# Mutating a minibinder against YabA

The target is the replication initiation control protein YabA from Alicyclobacillaceae.

Target sequence: MDKQAVFAQVAHLEERIGELYGELGSLKKKIIELLEENSKLQIENENLRNRMNRKSSKQGEGSVQMGEGFDALARLYHEGFHVCNAQYGSLRTQGGCMFCLSFLYKEV

Starting binder sequence: SSEIRKRFVKALKKLAKSMLKKAKKGGGKKKTIKKIETILKLLEEAENDEEAFKEAFRELNRLL

Computed backbone of the complex, before any changes:
Amino acid sequence: MDKQAVFAQVAHLEERIGELYGELGSLKKKIIELLEENSKLQIENENLRNRMNRKSSKQGEGSVQMGEGFDALARLYHEGFHVCNAQYGSLRTQGGCMFCLSFLYKEV
Amino acid sequence: SSEIRKRFVKALKKLAKSMLKKAKKGGGKKKTIKKIETILKLLEEAENDEEAFKEAFRELNRLL
């Protein structure tokens, strides 16, 4: 086995790992964005449903369980704060947080 | 910071009260119900006591 060929092969593999790492980072970013948008839409959907049900009947009142607490935490997250166990209450400075989103989606 | 803690405590109280209601309705274990009640007591002090807040959140997160 030629030592020069082995060194070239290792260098090539390192470059490919770097490319995969970059793609993984991009995918994580897109997943975070989608989870954040979905969380916002769920809150807005519940707000609209509550407004419609207040005019017709009290059907939305009986569904207030763990979701109400998680909705309040989701609002704090969307205002820019961590809600994960490690950094709760701190202002987020690195964009979206997968740990916070994982916590907010536990009930689902 | 103080306002954020108040809102956090309020959110955690809602979550804990909902968990307690579910545990009592579903025939939950007495040990679990006692833990949630202890968490709610800690949350009553949590707005002004950082250590009470940390312990309440830690114990609540363990039950989830």

All structures and changes in binding described here are computed predictions, not laboratory measurements.

## Step 1

Q: Say we engineer F8I and F57N into the binder. Is the prediction a gain, a loss or no real change in binding?

A: A loss. Ile8 keeps the target's Leu73, Leu76 and Tyr88 but misses Val83 and Gly89. Phe57 lies against target Cys84, Asn85, Tyr88 and Phe103, whereas Asn57 reaches only Asn85. Reduced nonpolar coverage may be the cause, though neither mutation is tested alone. The starting design remains the incumbent.

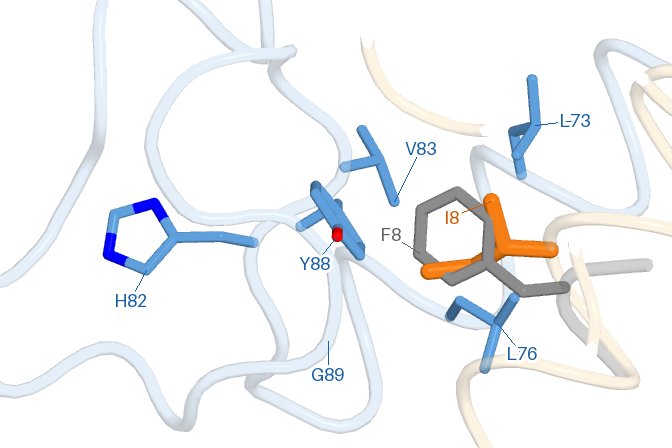
F8I beside target Leu73, Leu76, Val83 and Tyr88, with the old side chain gray, the new one orange and target residues blue. Each close-up shows one of several predicted models, with close polar atoms joined by dashes; the discussion ignores those that don't recur across predictions.

## Step 2

Q: Is predicted binding preserved in the variant with R7Y and L64M?

A: No, it is greatly reduced. In the incumbent, Arg7 on helix 1 rests on target Leu76 and forms a salt bridge with Glu79, while the binder's terminal Leu64 meets target Phe103. Tyrosine cannot supply that positive charge, but the variant cannot be placed reliably, so the cause stays uncertain.

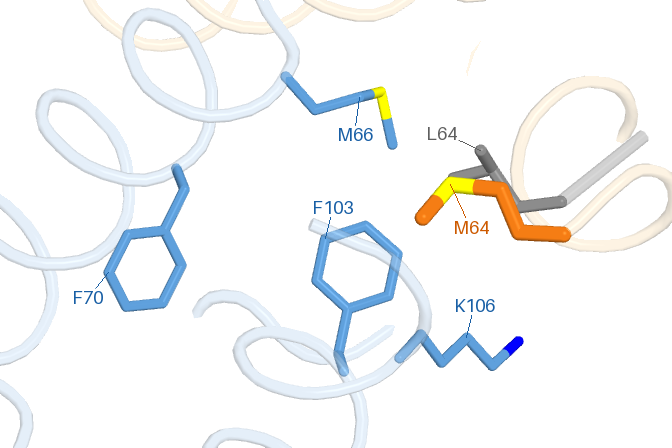
L64M near target Met66, Phe70, Phe103 and Lys106.

## Step 3

Q: Do K14P and L15V improve predicted binding?

A: No, they are roughly neutral and are not kept. Lys14 only grazes target Glu68 and Gly69, while Pro14 meets Gln65. Val15 retains leucine's contacts with target Met66 and Phe70 and adds Gly69. Proline usually strains a helix, but no net penalty shows here.

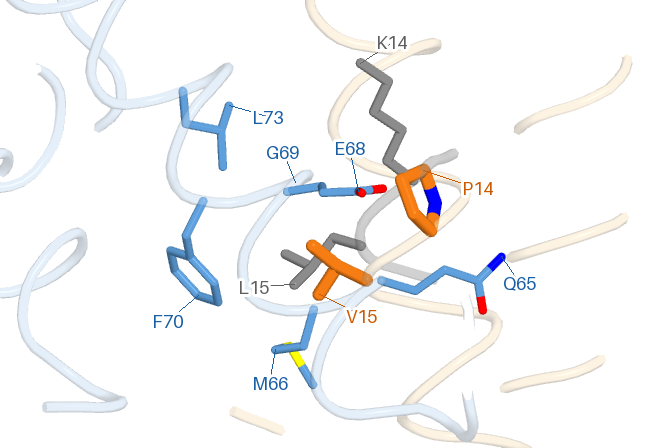
K14P and L15V near target Gln65, Met66, Gly69 and Phe70.

## Step 4

Q: Is the variant with F8I and K54R worth pursuing for binding?

A: Yes, it is predicted to bind better and becomes the incumbent. Lys54 on helix 3 hardly reaches target Tyr88, but Arg54 hydrogen-bonds to the backbone of target Asn85 and Ala86. Ile8 gives up target Leu76 and Gly89, which binder Ile4 picks up. Arginine's guanidinium group suits backbone carbonyls and may explain the gain, though the credit belongs to the pair.

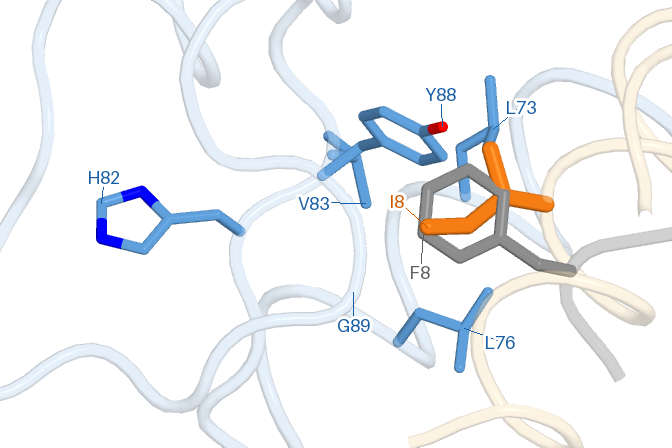
F8I among target Leu73, Leu76, Val83, Tyr88 and Gly89.

## Step 5

Q: Are L15F and F57L together favorable or unfavorable for predicted binding?

A: Strongly unfavorable. The incumbent's Leu15 nestles against target Met66, Gly69, Phe70 and Phe103, and its Phe57 covers target Cys84, Asn85 and Phe103. A ring might crowd the first site and leucine underfill the second, but the variant yields no trustworthy arrangement to check.

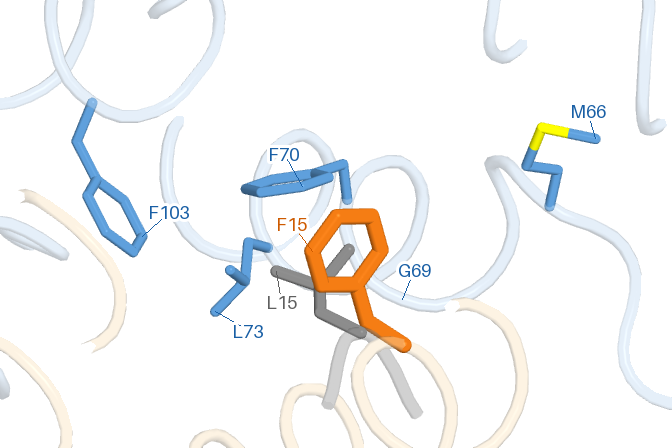
L15F near target Met66, Phe70, Leu73 and Phe103.

## Step 6

Q: Will K14L let the binder engage the target more strongly?

A: No, about as strongly in the prediction. Lys14 touches target Gly69, and Leu14 extends this to Gln65 and Glu68. These polar neighbors may offer leucine little reward, and the mutation is set aside.

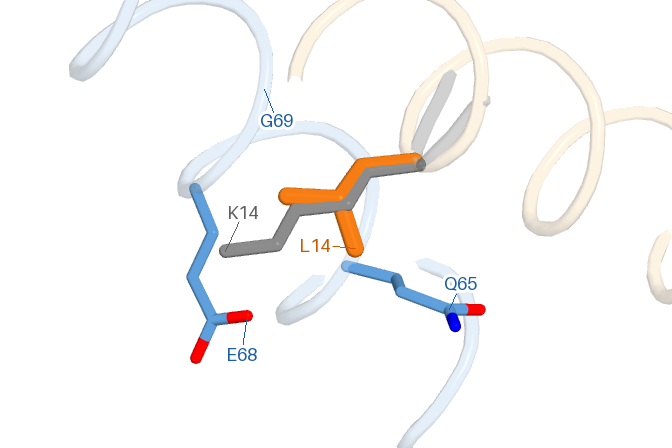
K14L beside target Gln65, Glu68 and Gly69.

## Step 7

Q: Say we build S18G into the binder. Should we expect a gain, a loss or no real change?

A: A predicted gain, and S18G joins the incumbent. Ser18 contacts target Gly62, Gln65 and Met66 and hydrogen-bonds to the Gly62 backbone, while Gly18 only skims them. However, binder Met19 now meets target Met66, and binder Lys21 meets target Gly62. Removing the side chain plausibly lets the helices settle together.

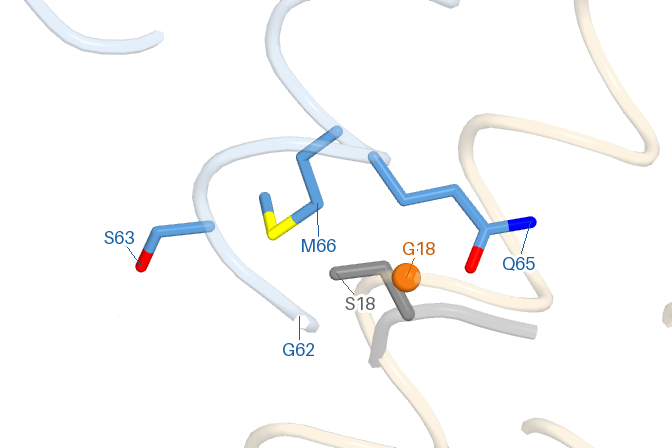
S18G facing target Gly62, Gln65 and Met66.

## Step 8

Q: Does the N61A variant preserve modelled binding?

A: Yes, essentially, and the incumbent stands. Ala61 keeps the contact with target Phe103 and the hydrogen bond from its own backbone to target Lys106. The asparagine side chain's bond to Lys106 disappears, suggesting that it contributes little.

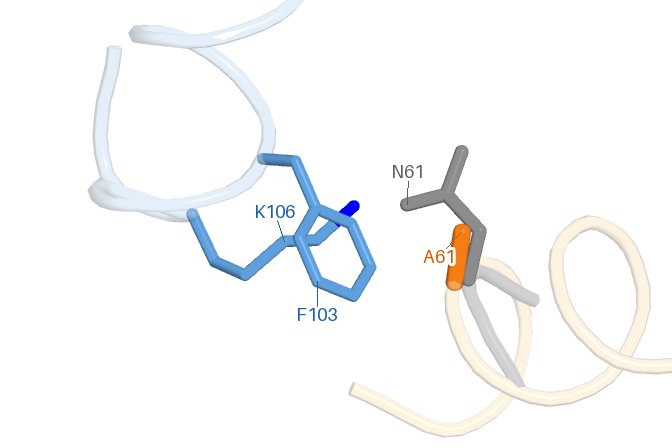
N61A beside target Phe103 and Lys106.

## Step 9

Q: Do I4Y and F57Q improve binding to the target?

A: No, they make predicted binding worse. Tyr4 keeps target Leu76 and Phe81 but loses Gly89, and binder Arg5 and Ile8 lose interactions with target Tyr88. Gln57 retains phenylalanine's partners and adds a hydrogen bond to the target's Val83 backbone. Disturbance around Tyr88 may outweigh that bond, but neither mutation is isolated.

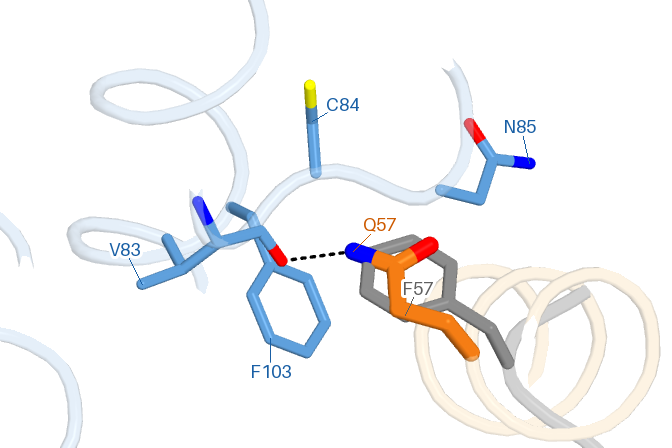
F57Q near target Val83, Cys84, Asn85 and Phe103.

## Step 10

Q: Is the L15I variant worth pursuing?

A: Not for binding, which is predicted to stay about level. Leu15 contacts target Met66, Phe70 and Phe103, whereas Ile15 contacts Gly69 and Phe70. Binder Ile8 regains target Leu73, so small adjustments may compensate for the different branching.

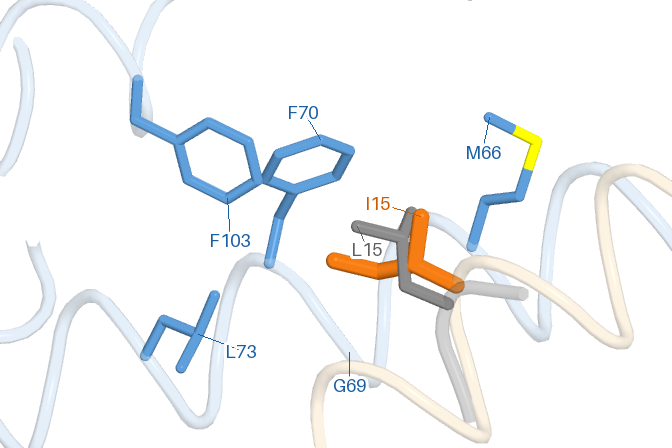
L15I among target Met66, Gly69, Phe70 and Phe103.

## Step 11

Q: Is the combination of F57H and N61E favorable or unfavorable for binding?

A: Neither; it is computed to be neutral and is not adopted. His57 preserves the ring's contacts with target Cys84, Asn85 and Phe103 and hydrogen-bonds to the Val83 backbone. The binder's Glu61 touches target Phe103 and Lys106 but lacks asparagine's hydrogen bonds to the latter. Gains and losses may cancel.

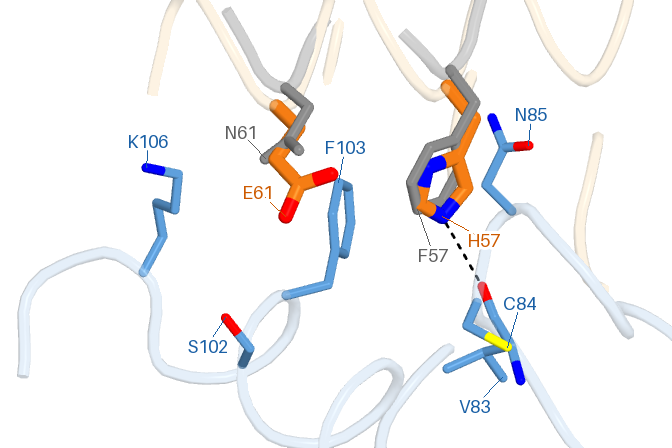
F57H and N61E near target Val83, Asn85, Phe103 and Lys106.

## Step 12

Q: Will L15I with F53G let the binder hold the target more strongly?

A: No, the expected strength is about the same. Ile15 again trades target Met66 and Phe103 for Gly69, and Gly53 all but loses the contact Phe53 makes with target Tyr88. Since L15I alone is also neutral, that ring seems dispensable in this setting. Neither mutation is kept.

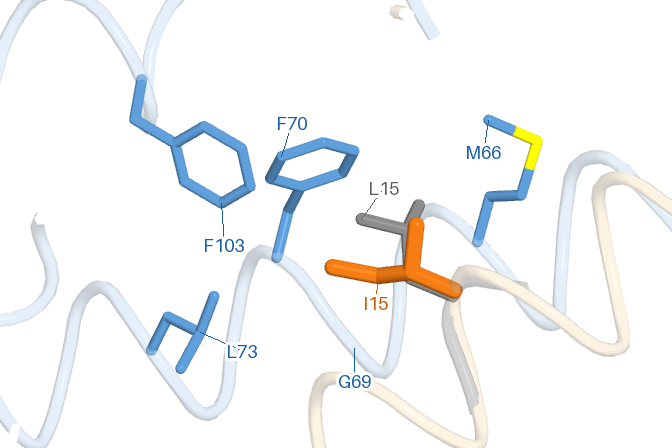
L15I beside target Met66, Gly69, Phe70 and Leu73.

## Step 13

Q: Say we introduce R5M and M19S. Gain, loss or no real change in predicted binding?

A: No real change, so the incumbent stays. Met5 still leans on target Tyr88 but lacks arginine's hydrogen bond to its backbone. Ser19, like Met19, touches target Met66. Both positions appear tolerant of different chemistry.

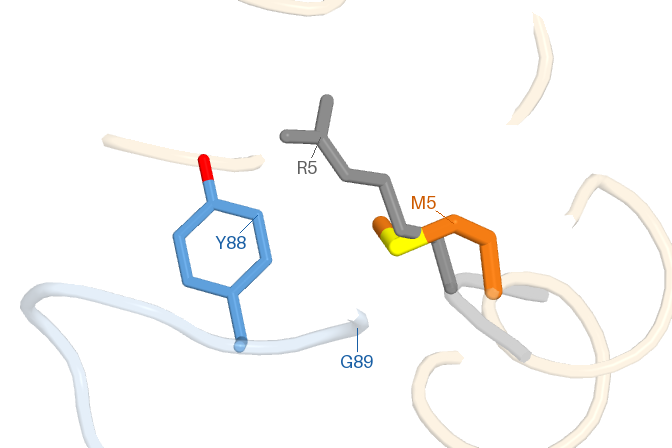
R5M beside target Tyr88 and Gly89.

## Step 14

Q: Is computed binding preserved with K14E and E50R?

A: Yes, essentially, with no gain to carry forward. Glu14 loses lysine's packing against target Glu68 and Gly69 and hydrogen-bonds to Gln65, a benefit perhaps offset by the like charge of Glu68 nearby. Arg50 scarcely reaches target Tyr88, which Glu50 contacts.

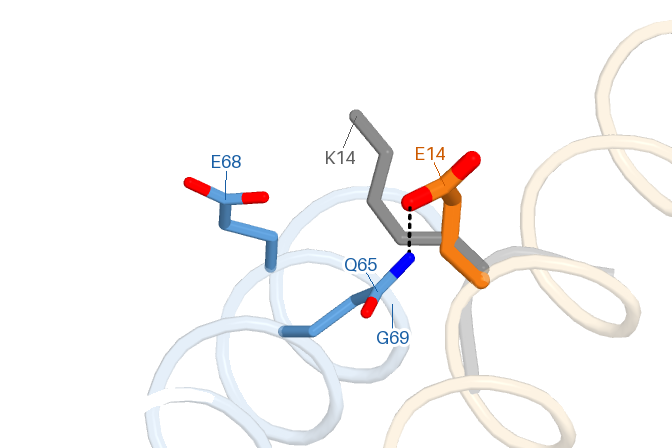
K14E near target Gln65, Glu68 and Gly69.

## Step 15

Q: Does L12M improve predicted binding?

A: No, it is roughly neutral, and Leu12 stays. Both leucine and methionine rest against target Phe103, so either nonpolar side chain seems adequate.

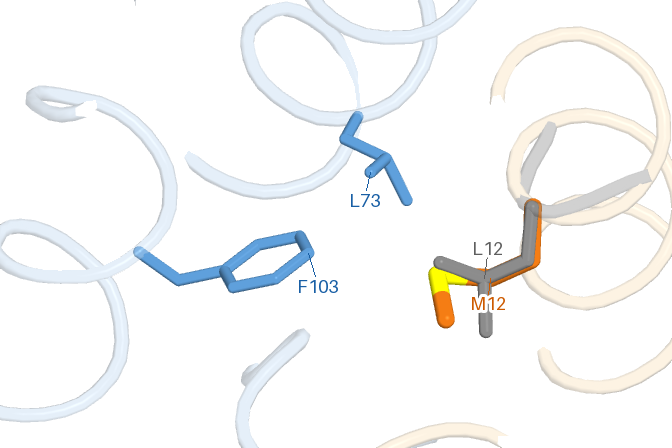
L12M near target Leu73 and Phe103.

## Step 16

Q: Is the variant with K14L and K21I worth pursuing for binding?

A: Yes, it is predicted to bind better, and both mutations enter the incumbent. Leu14 keeps target Gln65, Glu68 and Gly69. Ile21 gives up lysine's salt bridge to target Glu61 and hydrogen bond to Gln65, and lies against Glu61 and Gly62. K14L alone is neutral in step 6, which points toward Ile21 packing or a joint effect, although that comparison predates S18G.

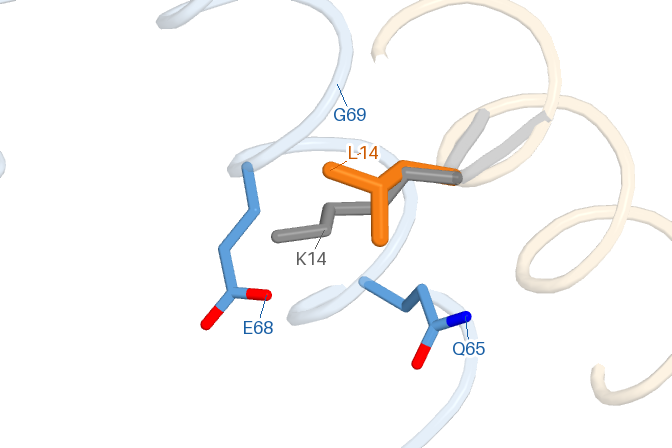
K14L facing target Gln65, Glu68 and Gly69.

## Step 17

Q: Are F53G and N61E together favorable or unfavorable for modelled binding?

A: Unfavorable. Gly53 largely abandons target Tyr88, and the binder's Glu61 exchanges hydrogen bonding to target Lys106 for a bond to Asn85. Binder Arg54 also stops packing against Asn85. Each mutation appears earlier in a neutral pair, so the cost may depend on their combination or on the changed incumbent.

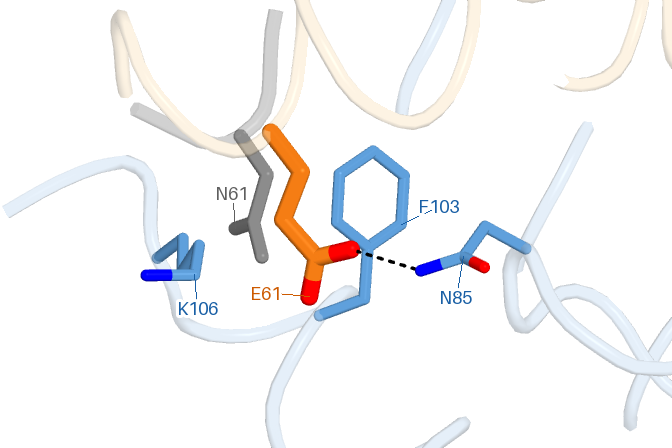
N61E near target Asn85, Phe103 and Lys106.

## Step 18

Q: Will F53G and F57H let the binder engage the target more strongly?

A: No, less strongly in the prediction. His57 again keeps phenylalanine's partners and bonds to the target's Val83 backbone, but Gly53 hardly meets target Tyr88. Binder Ile8 loses Val83, and binder Arg54 its packing against target Asn85. Replacing both phenylalanines may leave helix 3 with too little nonpolar support.

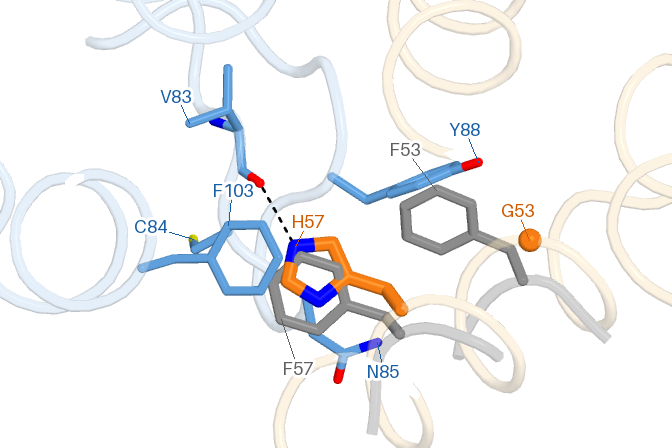
F53G and F57H near target Val83, Asn85, Tyr88 and Phe103.

## Step 19

Q: Say we engineer in L15M and F53W. Is a gain, a loss or no real change expected?

A: A predicted loss. Met15 keeps target Phe70 and Phe103 but swaps Met66 for Gly69. Trp53 keeps target Tyr88 and reaches Asn85, while binder Arg54 loses its packing there. The larger ring may displace the arginine, though the two mutations cannot be separated.

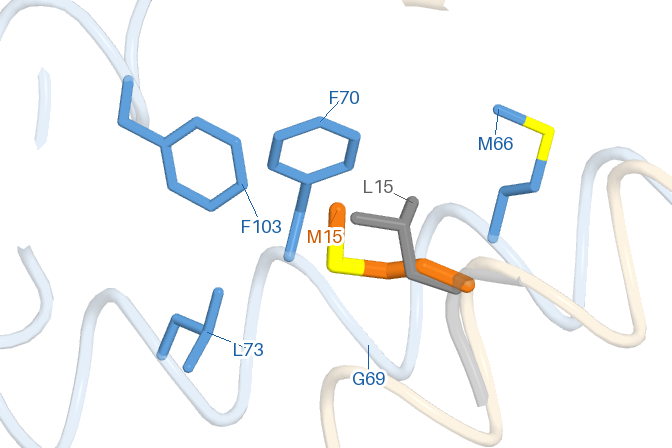
L15M among target Met66, Gly69, Phe70 and Phe103.

## The resulting design

The best design is the incumbent from step 16, carrying F8I, K14L, S18G, K21I and K54R. It is predicted to bind far better than the start, and its interface is modelled with confidence.

Final sequence: SSEIRKRIVKALKLLAKGMLIKAKKGGGKKKTIKKIETILKLLEEAENDEEAFREAFRELNRLL

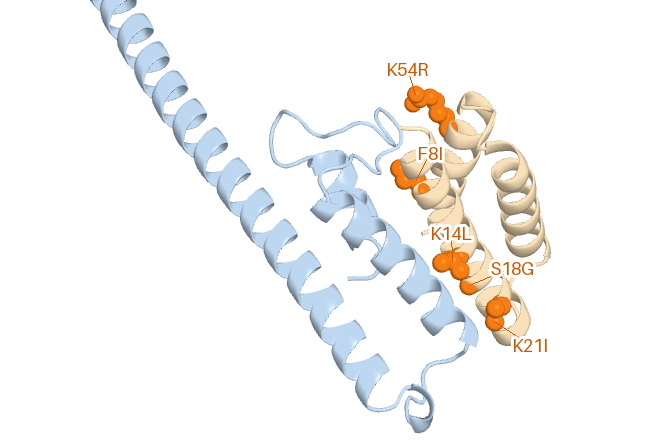
The whole final complex, with the target pale blue, the binder pale orange and side chains that differ from the start as orange spheres.

## What YabA wants from a binder

The predictions favor a largely nonpolar face on helix 1. Binder Ile4 covers target Leu76 and Phe81, Ile8 covers target Val83 and Tyr88, and Ala11 meets target Leu73. Medium-sized aliphatic side chains at binder positions 12 and 15 suit the target's Met66, Phe70 and Phe103 patch. Glycine is preferred to serine at 18, opposite target Gly62, and Leu14 with Ile21 is preferred to the original lysines. Binder Arg7 and Lys25 supply positive charges for target Glu79 and Glu61, respectively.

On helix 3, the predictions favor Arg54, introduced alongside Ile8, bonding to the target's Asn85 backbone. It is flanked by Phe53 on target Tyr88 and Phe57 on target Cys84, Asn85 and Phe103. Binder positions 5, 14, 19 and 50 look tolerant, and 61 accepts alanine.

The combinations most strongly disfavored are R7Y with L64M and L15F with F57L. The predictions also argue against removing both phenylalanines from helix 3, and for caution with asparagine or glutamine at 57 and tryptophan at 53, although each of these warnings rests on paired mutations.